# A nanobody against an Alcaligenaceae peptidase

Target, a peptidase from Alcaligenaceae (possibly a single domain): MSTTVSMPTHASSLSPEQRREARHRGDIKPLRWVLRQIHPQYPGRVLDVDLDRHHHQYIYKIRLLQQGGYVLKLYVDAQTAEVLKVKSRKAQRK

Starting nanobody, numbered sequentially along the chain: EVQVVESGGGLVQPGGSLRLSCAASGFSFSFSRSGVAWYRQAPGNQHERVAIIRSSGITFYRDSVKGRFTISRDNAKNTGYLQMNSLKSEDTAVYYCATQHWEDEDSDDLESYWGQGTQVTVSS

Predicted starting complex, target first:
């Protein structure tokens, strides 16, 4: 059975001290640097940022408001700034 | 069932080289769409990611191994590799291969499949 430990939403958020420790170890880059890396492909105003840790992986979950009222949710590798997944709310008509 | 098996660990002198392999099988999705990462853990330390290769072939390395380690993949064989050169005593650890993929398009969950690890020992 694959692990579903990622289900606990509260366990995904790191405290300020945990973020500082992870940055010191080289496991994450500062958020400001990450935002600068992704901006050329994903311009927009940052609404919300969470830093998750799941199975030793660190993911910035970033919500961006783009022109036209679209909100993107980006899942960004916190060590490399690579965008791993993009979800759009307003693009889904359902 | 997805299986991930590491091999190629061993004992080596400082300055030596080893090549680790990561054989993956049992995927319900294509291996070529997964990321492949190598982690290591020394006793008393947390796991740390040393390298990752994306489905696109783009690679990233932890600063402490950059220039010495090379990650690669062979999608036809469902296999990832880590070439480790210029090994140092601080590279001693159990090395784990992990494959990474999203469970589905609508899921917030990033799934990982991990091997059992292979020991690398660099002794002076």

All structures and outcomes described here were computed, not measured in an experiment.

## CDR2 and CDR3 along the target's Lys73 to Lys87 stretch

Step 1, F60Y, gave a predicted gain and became the best design so far. In CDR2, Phe60 had rested against the target's Thr80 and Glu82, and tyrosine did the same. Elsewhere, framework Tyr39 gained a hydrogen bond to the backbone of target His56, and framework Gln46 to target Arg25. The added hydroxyl may have suited the polar surroundings.

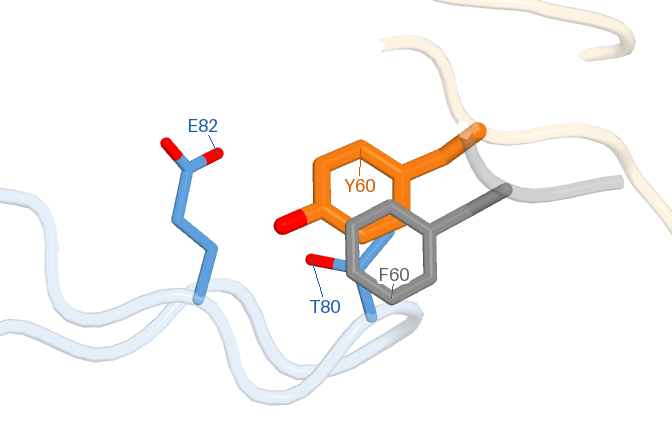
F60Y beside target Thr80 and Glu82, with the old side chain gray, the new one orange and target residues blue. These views use one predicted model apiece and draw its polar contacts as dashes; the text goes by what most predictions agree on, which may be fewer bonds.

Step 2, Y60T+D108I, came out far behind in the prediction. No reliable binding pose emerged. In CDR3, Asp108 had formed salt bridges with target Lys73 and Lys87 and a hydrogen bond to target Tyr75. Isoleucine could offer neither kind of bond, while threonine removed the ring at position 60, so either replacement could have been responsible.

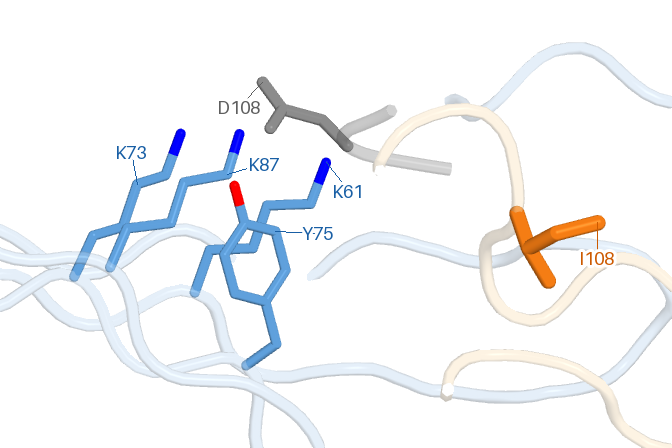
D108I laid onto the earlier pose, near target Lys73, Tyr75 and Lys87.

With R54Y+Q100S in step 3, predicted affinity was higher, and both replacements were carried forward. Arg54 in CDR2 had made a salt bridge with target Glu82. Tyrosine instead hydrogen-bonded to target Asp77 and Thr80 and lay against Asp77, Glu82 and Leu84, plausibly suiting a patch that mixed polar and nonpolar groups. In CDR3, Ser100 kept glutamine's hydrogen bond to target Gln57 but not its packing. This step alone could not apportion the credit.

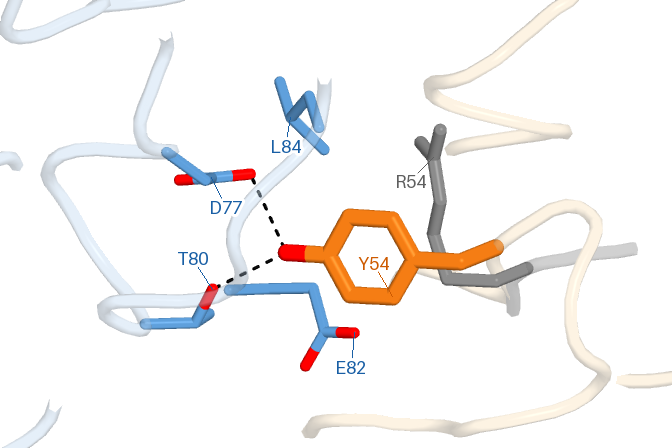
R54Y among target Asp77, Thr80, Glu82 and Leu84.

Step 4, D104N+L110F, brought a large predicted loss. The nanobody could no longer be placed with confidence. Its Asp104 had only grazed target Lys85, whereas Leu110 had nestled against target His54 and Ile59, with a backbone hydrogen bond to His54. Phenylalanine may have fitted poorly there, though neither replacement was tested alone.

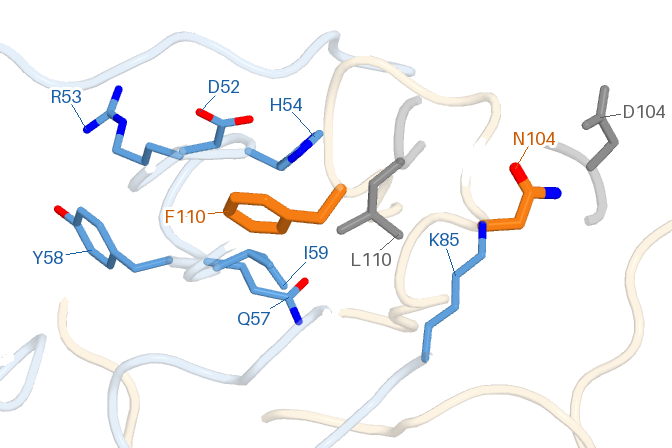
D104N+L110F superimposed on the earlier pose, with target His54, Ile59 and Lys85.

Y60Q+S107Y, step 5, fell far behind in the prediction and yielded no dependable complex. The binder gave up the ring that had touched target Thr80 and gained bulk at Ser107, which had made a backbone hydrogen bond to target Lys85. Either change might have unsettled the interface.

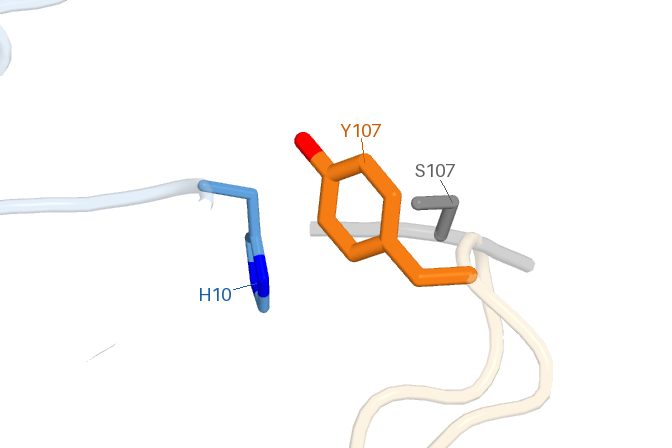
S107Y shown with target His10.

In step 6, Y54R alone left predicted affinity much lower. Without tyrosine's hydrogen bonds to target Asp77 and Thr80 and its packing against Leu84, no convincing pose was found. Tyr54 therefore mattered in this design. Arginine had been tolerated alongside the binder's original Gln100, which suggested that its fit depended on position 100.

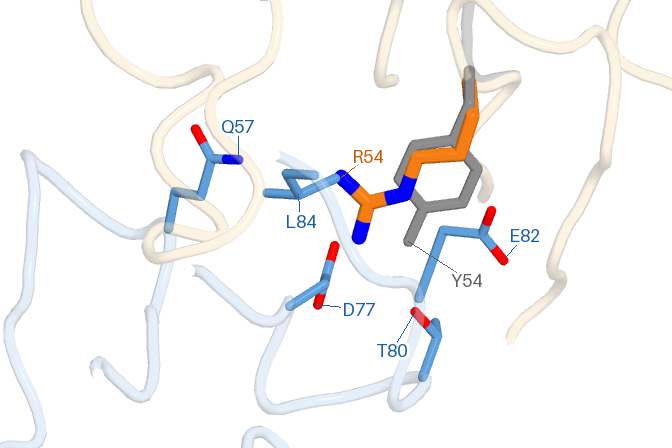
Y54R laid onto the earlier pose, among target Asp77, Thr80, Glu82 and Leu84.

Step 7 tried S107Y by itself, and the predicted loss was large. The binding mode became uncertain, so this replacement could have sufficed to explain step 5. Because Ser107 had bonded to target Lys85 through the backbone, the likely problem was a bulky ring disturbing the loop's shape.

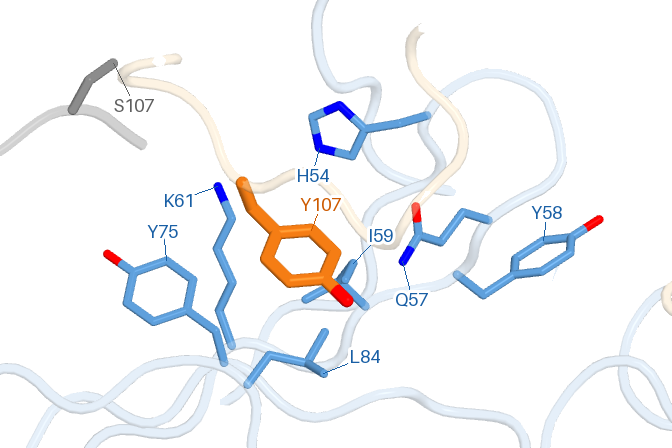
S107Y overlaid on the earlier pose, with target His54, Ile59, Tyr75 and Leu84.

Step 8, Y54R+S107D, also came out far behind in the prediction, with no settled pose. Removing Tyr54 from the patch around target Asp77 had already been costly alone, so little could be learned about aspartate at binder position 107.

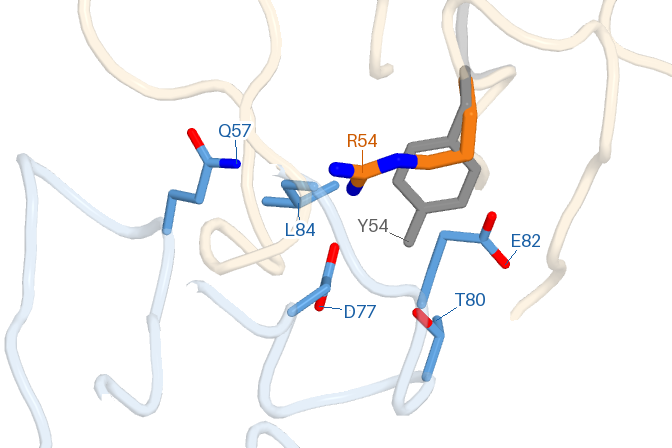
Y54R placed on the earlier pose, near target Gln57, Asp77 and Glu82.

## The loops facing target Leu84, Lys85 and His54

Predicted affinity was much lower after step 9, R33S+E111P. Arg33 in CDR1 had only brushed target Leu84, and Glu111 in CDR3 had leaned on target Pro8. The variant could not be positioned reliably. Proline restricts the backbone and may have distorted CDR3, but a role for Arg33 could not be excluded.

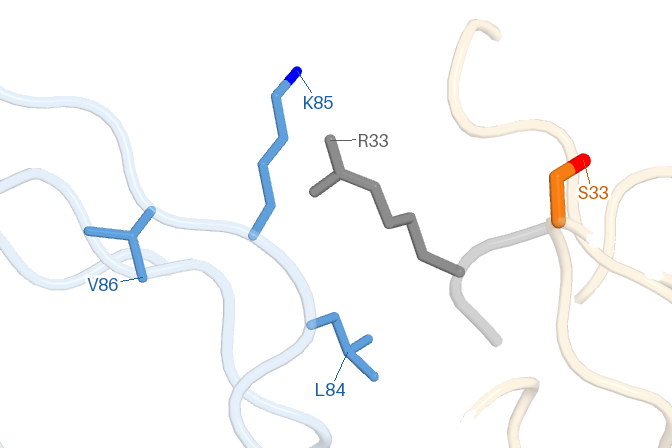
R33S laid onto the earlier pose, beside target Leu84, Lys85 and Val86.

Step 10, Y60N+W102E, produced a large predicted loss and no trustworthy pose. The binder's Tyr60 had covered target Thr80, while its Trp102 had lain against target Tyr75 and Lys85. Smaller polar side chains probably could not replace those broad aromatic surfaces, although the share of each was unknown.

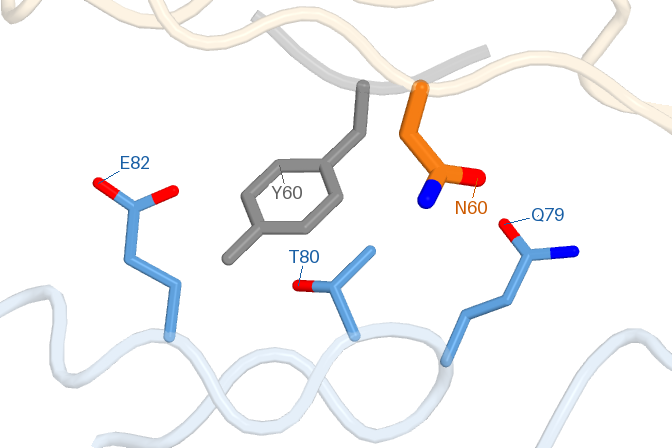
Y60N near target Gln79, Thr80 and Glu82.

E105K+L110E put step 11 far behind in the prediction. Binder position 105 kept its backbone hydrogen bond to target Lys85 despite the charge reversal. Glu110, however, only skimmed target His54, His55 and Gln57, where leucine had fitted against His54 and Ile59. The binder's Trp102 also lost its packing with target Tyr75. These contacts pointed to the missing hydrophobic leucine, without isolating it.

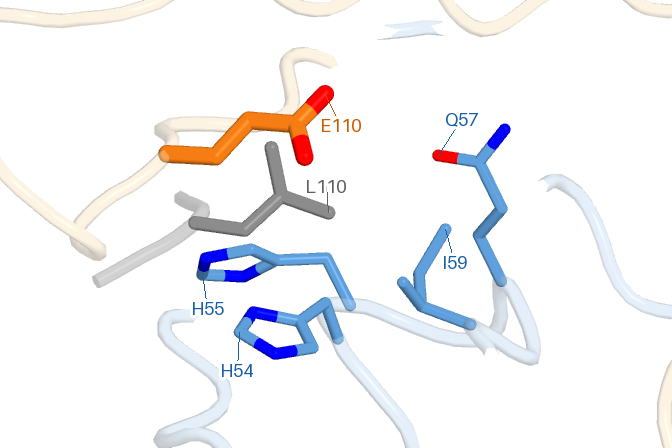
L110E with target His54, His55, Gln57 and Ile59.

Step 12, G35A+H101G, came out ahead in the prediction and became the best design so far. Neither position 35 in CDR1 nor 101 in CDR3 touched the target consistently, before or after. The binder's Trp102 gained packing against target Leu84, while its Asp108 lost packing against target Tyr75. Direct contacts did not explain the result; the loops may have settled differently.

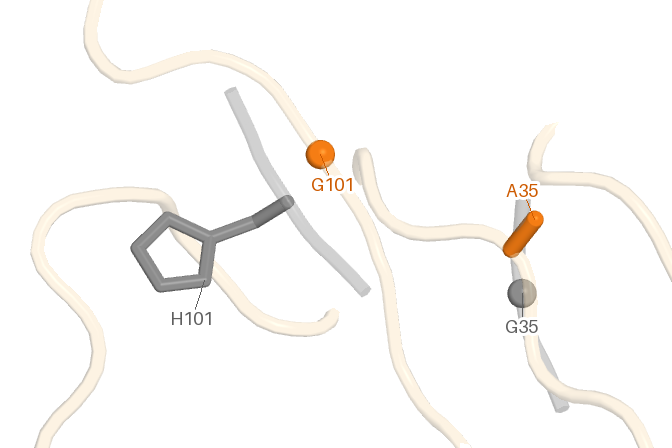
G35A+H101G, with no target residue close enough to be drawn.

## CDR3 around target Gln57

Step 13, S100D+E103A, led to a large predicted loss, and the complex was left poorly defined. By then the binder's Ser100 made only light contact with target Gln57, and its Glu103 had no regular partner. A charge at position 100 may have been hard to accommodate, but those sparse contacts offered little explanation.

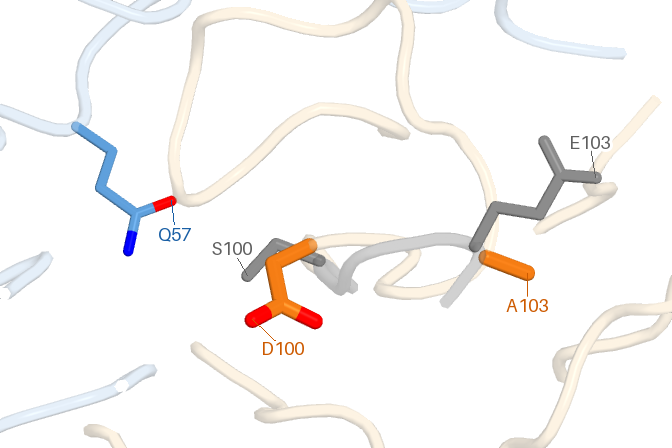
S100D+E103A superimposed on the earlier pose, beside target Gln57.

For S100R+E105V in step 14, predicted affinity was again much lower. Yet Arg100 hydrogen-bonded to target Gln57, pressed against Gln57 and Ile59, and formed a salt bridge with target Asp77. Val105 retained the backbone bond to target Lys85, while framework Gln46 lost its packing with target Arg25. The contacts did not account for the size of the loss, a reminder that added interactions need not improve a design.

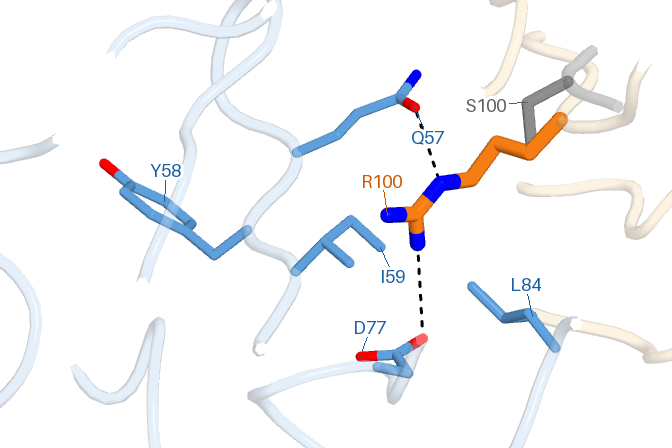
S100R among target Gln57, Ile59 and Asp77.

Step 15, D108M+S112E, finished far behind in the prediction, without a credible pose. Methionine could not reproduce Asp108's hydrogen bond to target Tyr75 or its salt bridge with target Lys87. Glutamate added size and charge where Ser112 had lightly touched target Met7, Pro8, Thr9 and Gln57. Either could have done the damage.

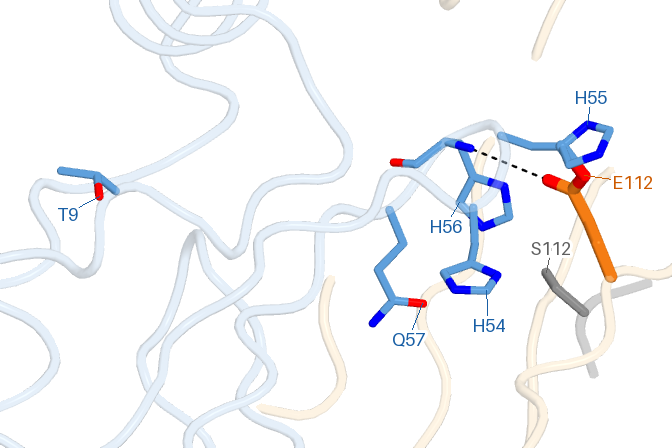
S112E near target Thr9, His55, His56 and Gln57.

## CDR2 around target Thr80 and Glu82

Step 16, I58S, left predicted affinity about the same and was not kept. Ile58 had rested on target Glu82, which serine scarcely reached, and the binder's Tyr113 lost its packing with target Ser6. Those contacts apparently contributed little.

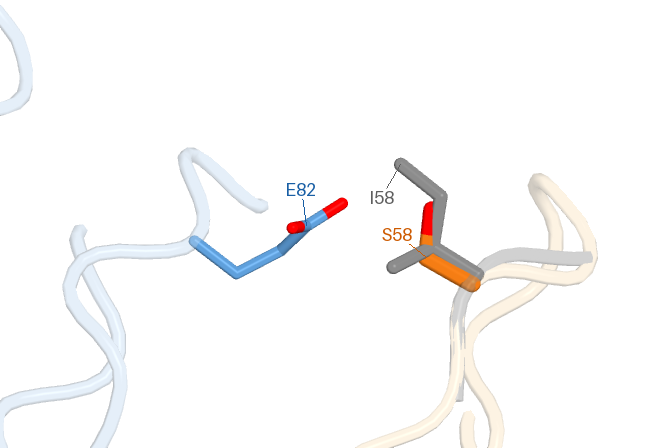
I58S beside target Glu82.

A large predicted loss followed Y54R+Y60N in step 17, and no firm pose remained. The binder lost Tyr54's hydrogen bonds to target Asp77 and Thr80, along with Tyr60, which by then also hydrogen-bonded to target Glu82. Since Y54R had been damaging alone, the effect of asparagine stayed unresolved.

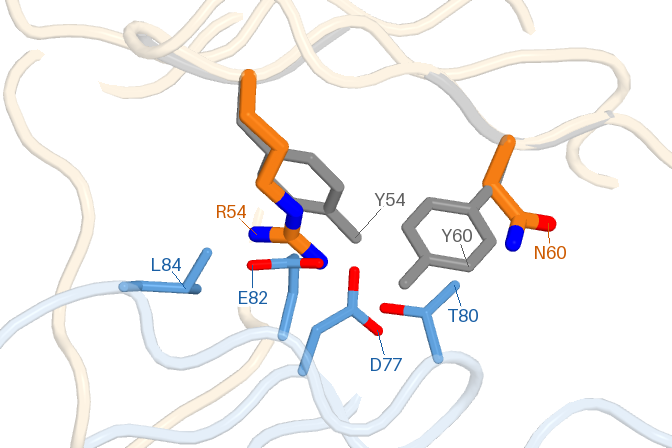
Y54R+Y60N laid onto the earlier pose, with target Asp77, Thr80, Glu82 and Leu84.

Step 18, Y60I, came out far behind in the prediction. This replacement alone left the nanobody without a reliable placement. Isoleucine is hydrophobic but branched, and probably could not lie across target Thr80 and Glu82 as a flat ring did. Phenylalanine had been tolerated at the start, so the ring seemed more important than the hydroxyl.

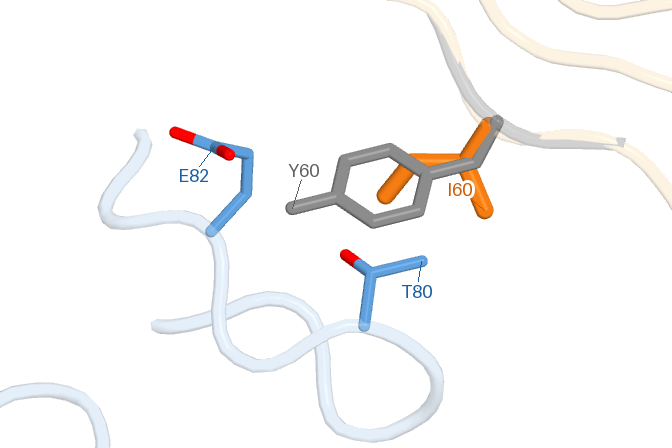
Y60I overlaid on the earlier pose, beside target Thr80 and Glu82.

## The whole interface

The best design overall came from step 12 and carried G35A+R54Y+F60Y+Q100S+H101G. It came out far ahead of the start in the prediction, although confidence in its modelled interface was only moderate.

Final nanobody: EVQVVESGGGLVQPGGSLRLSCAASGFSFSFSRSAVAWYRQAPGNQHERVAIIYSSGITYYRDSVKGRFTISRDNAKNTGYLQMNSLKSEDTAVYYCATSGWEDEDSDDLESYWGQGTQVTVSS

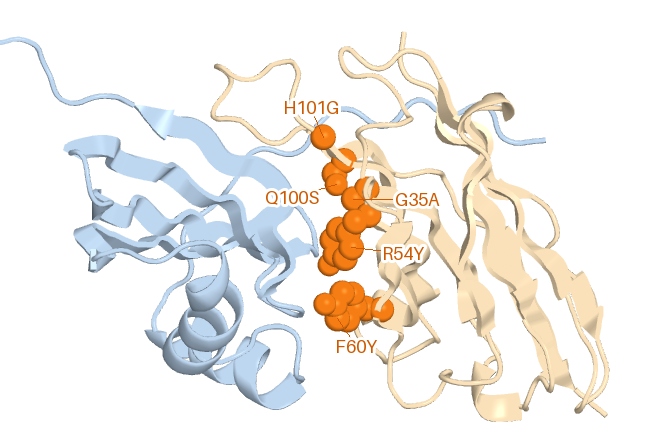
The final complex, with the target pale blue, the binder pale orange and side chains that differ from the start as orange spheres.

The predictions favored tyrosines in CDR2, at position 54 against target Asp77, Thr80, Glu82 and Leu84, and at 60 against target Thr80 and Glu82. In CDR3, they favored keeping aromatic Trp102 on target Tyr75, Leu84 and Lys85, acidic Asp108 beside target Tyr75 and Lys87, and aliphatic Leu110 on target His54 and Ile59. Those CDR3 preferences rested on paired replacements, as did the case for small side chains at binder positions 35, 100 and 101.

The favored design also held target Lys85 and Lys87 through backbone hydrogen bonds from binder residues 104 to 106. Its framework, never varied, set Tyr39, His47 and Trp114 around target His56 and paired Arg49 with target Asp77.

The predictions disfavored losing either CDR2 ring or placing bulky tyrosine at binder position 107. With less certainty, they also argued against a charge at 100, 110 or 112, phenylalanine at 110, and proline at 111.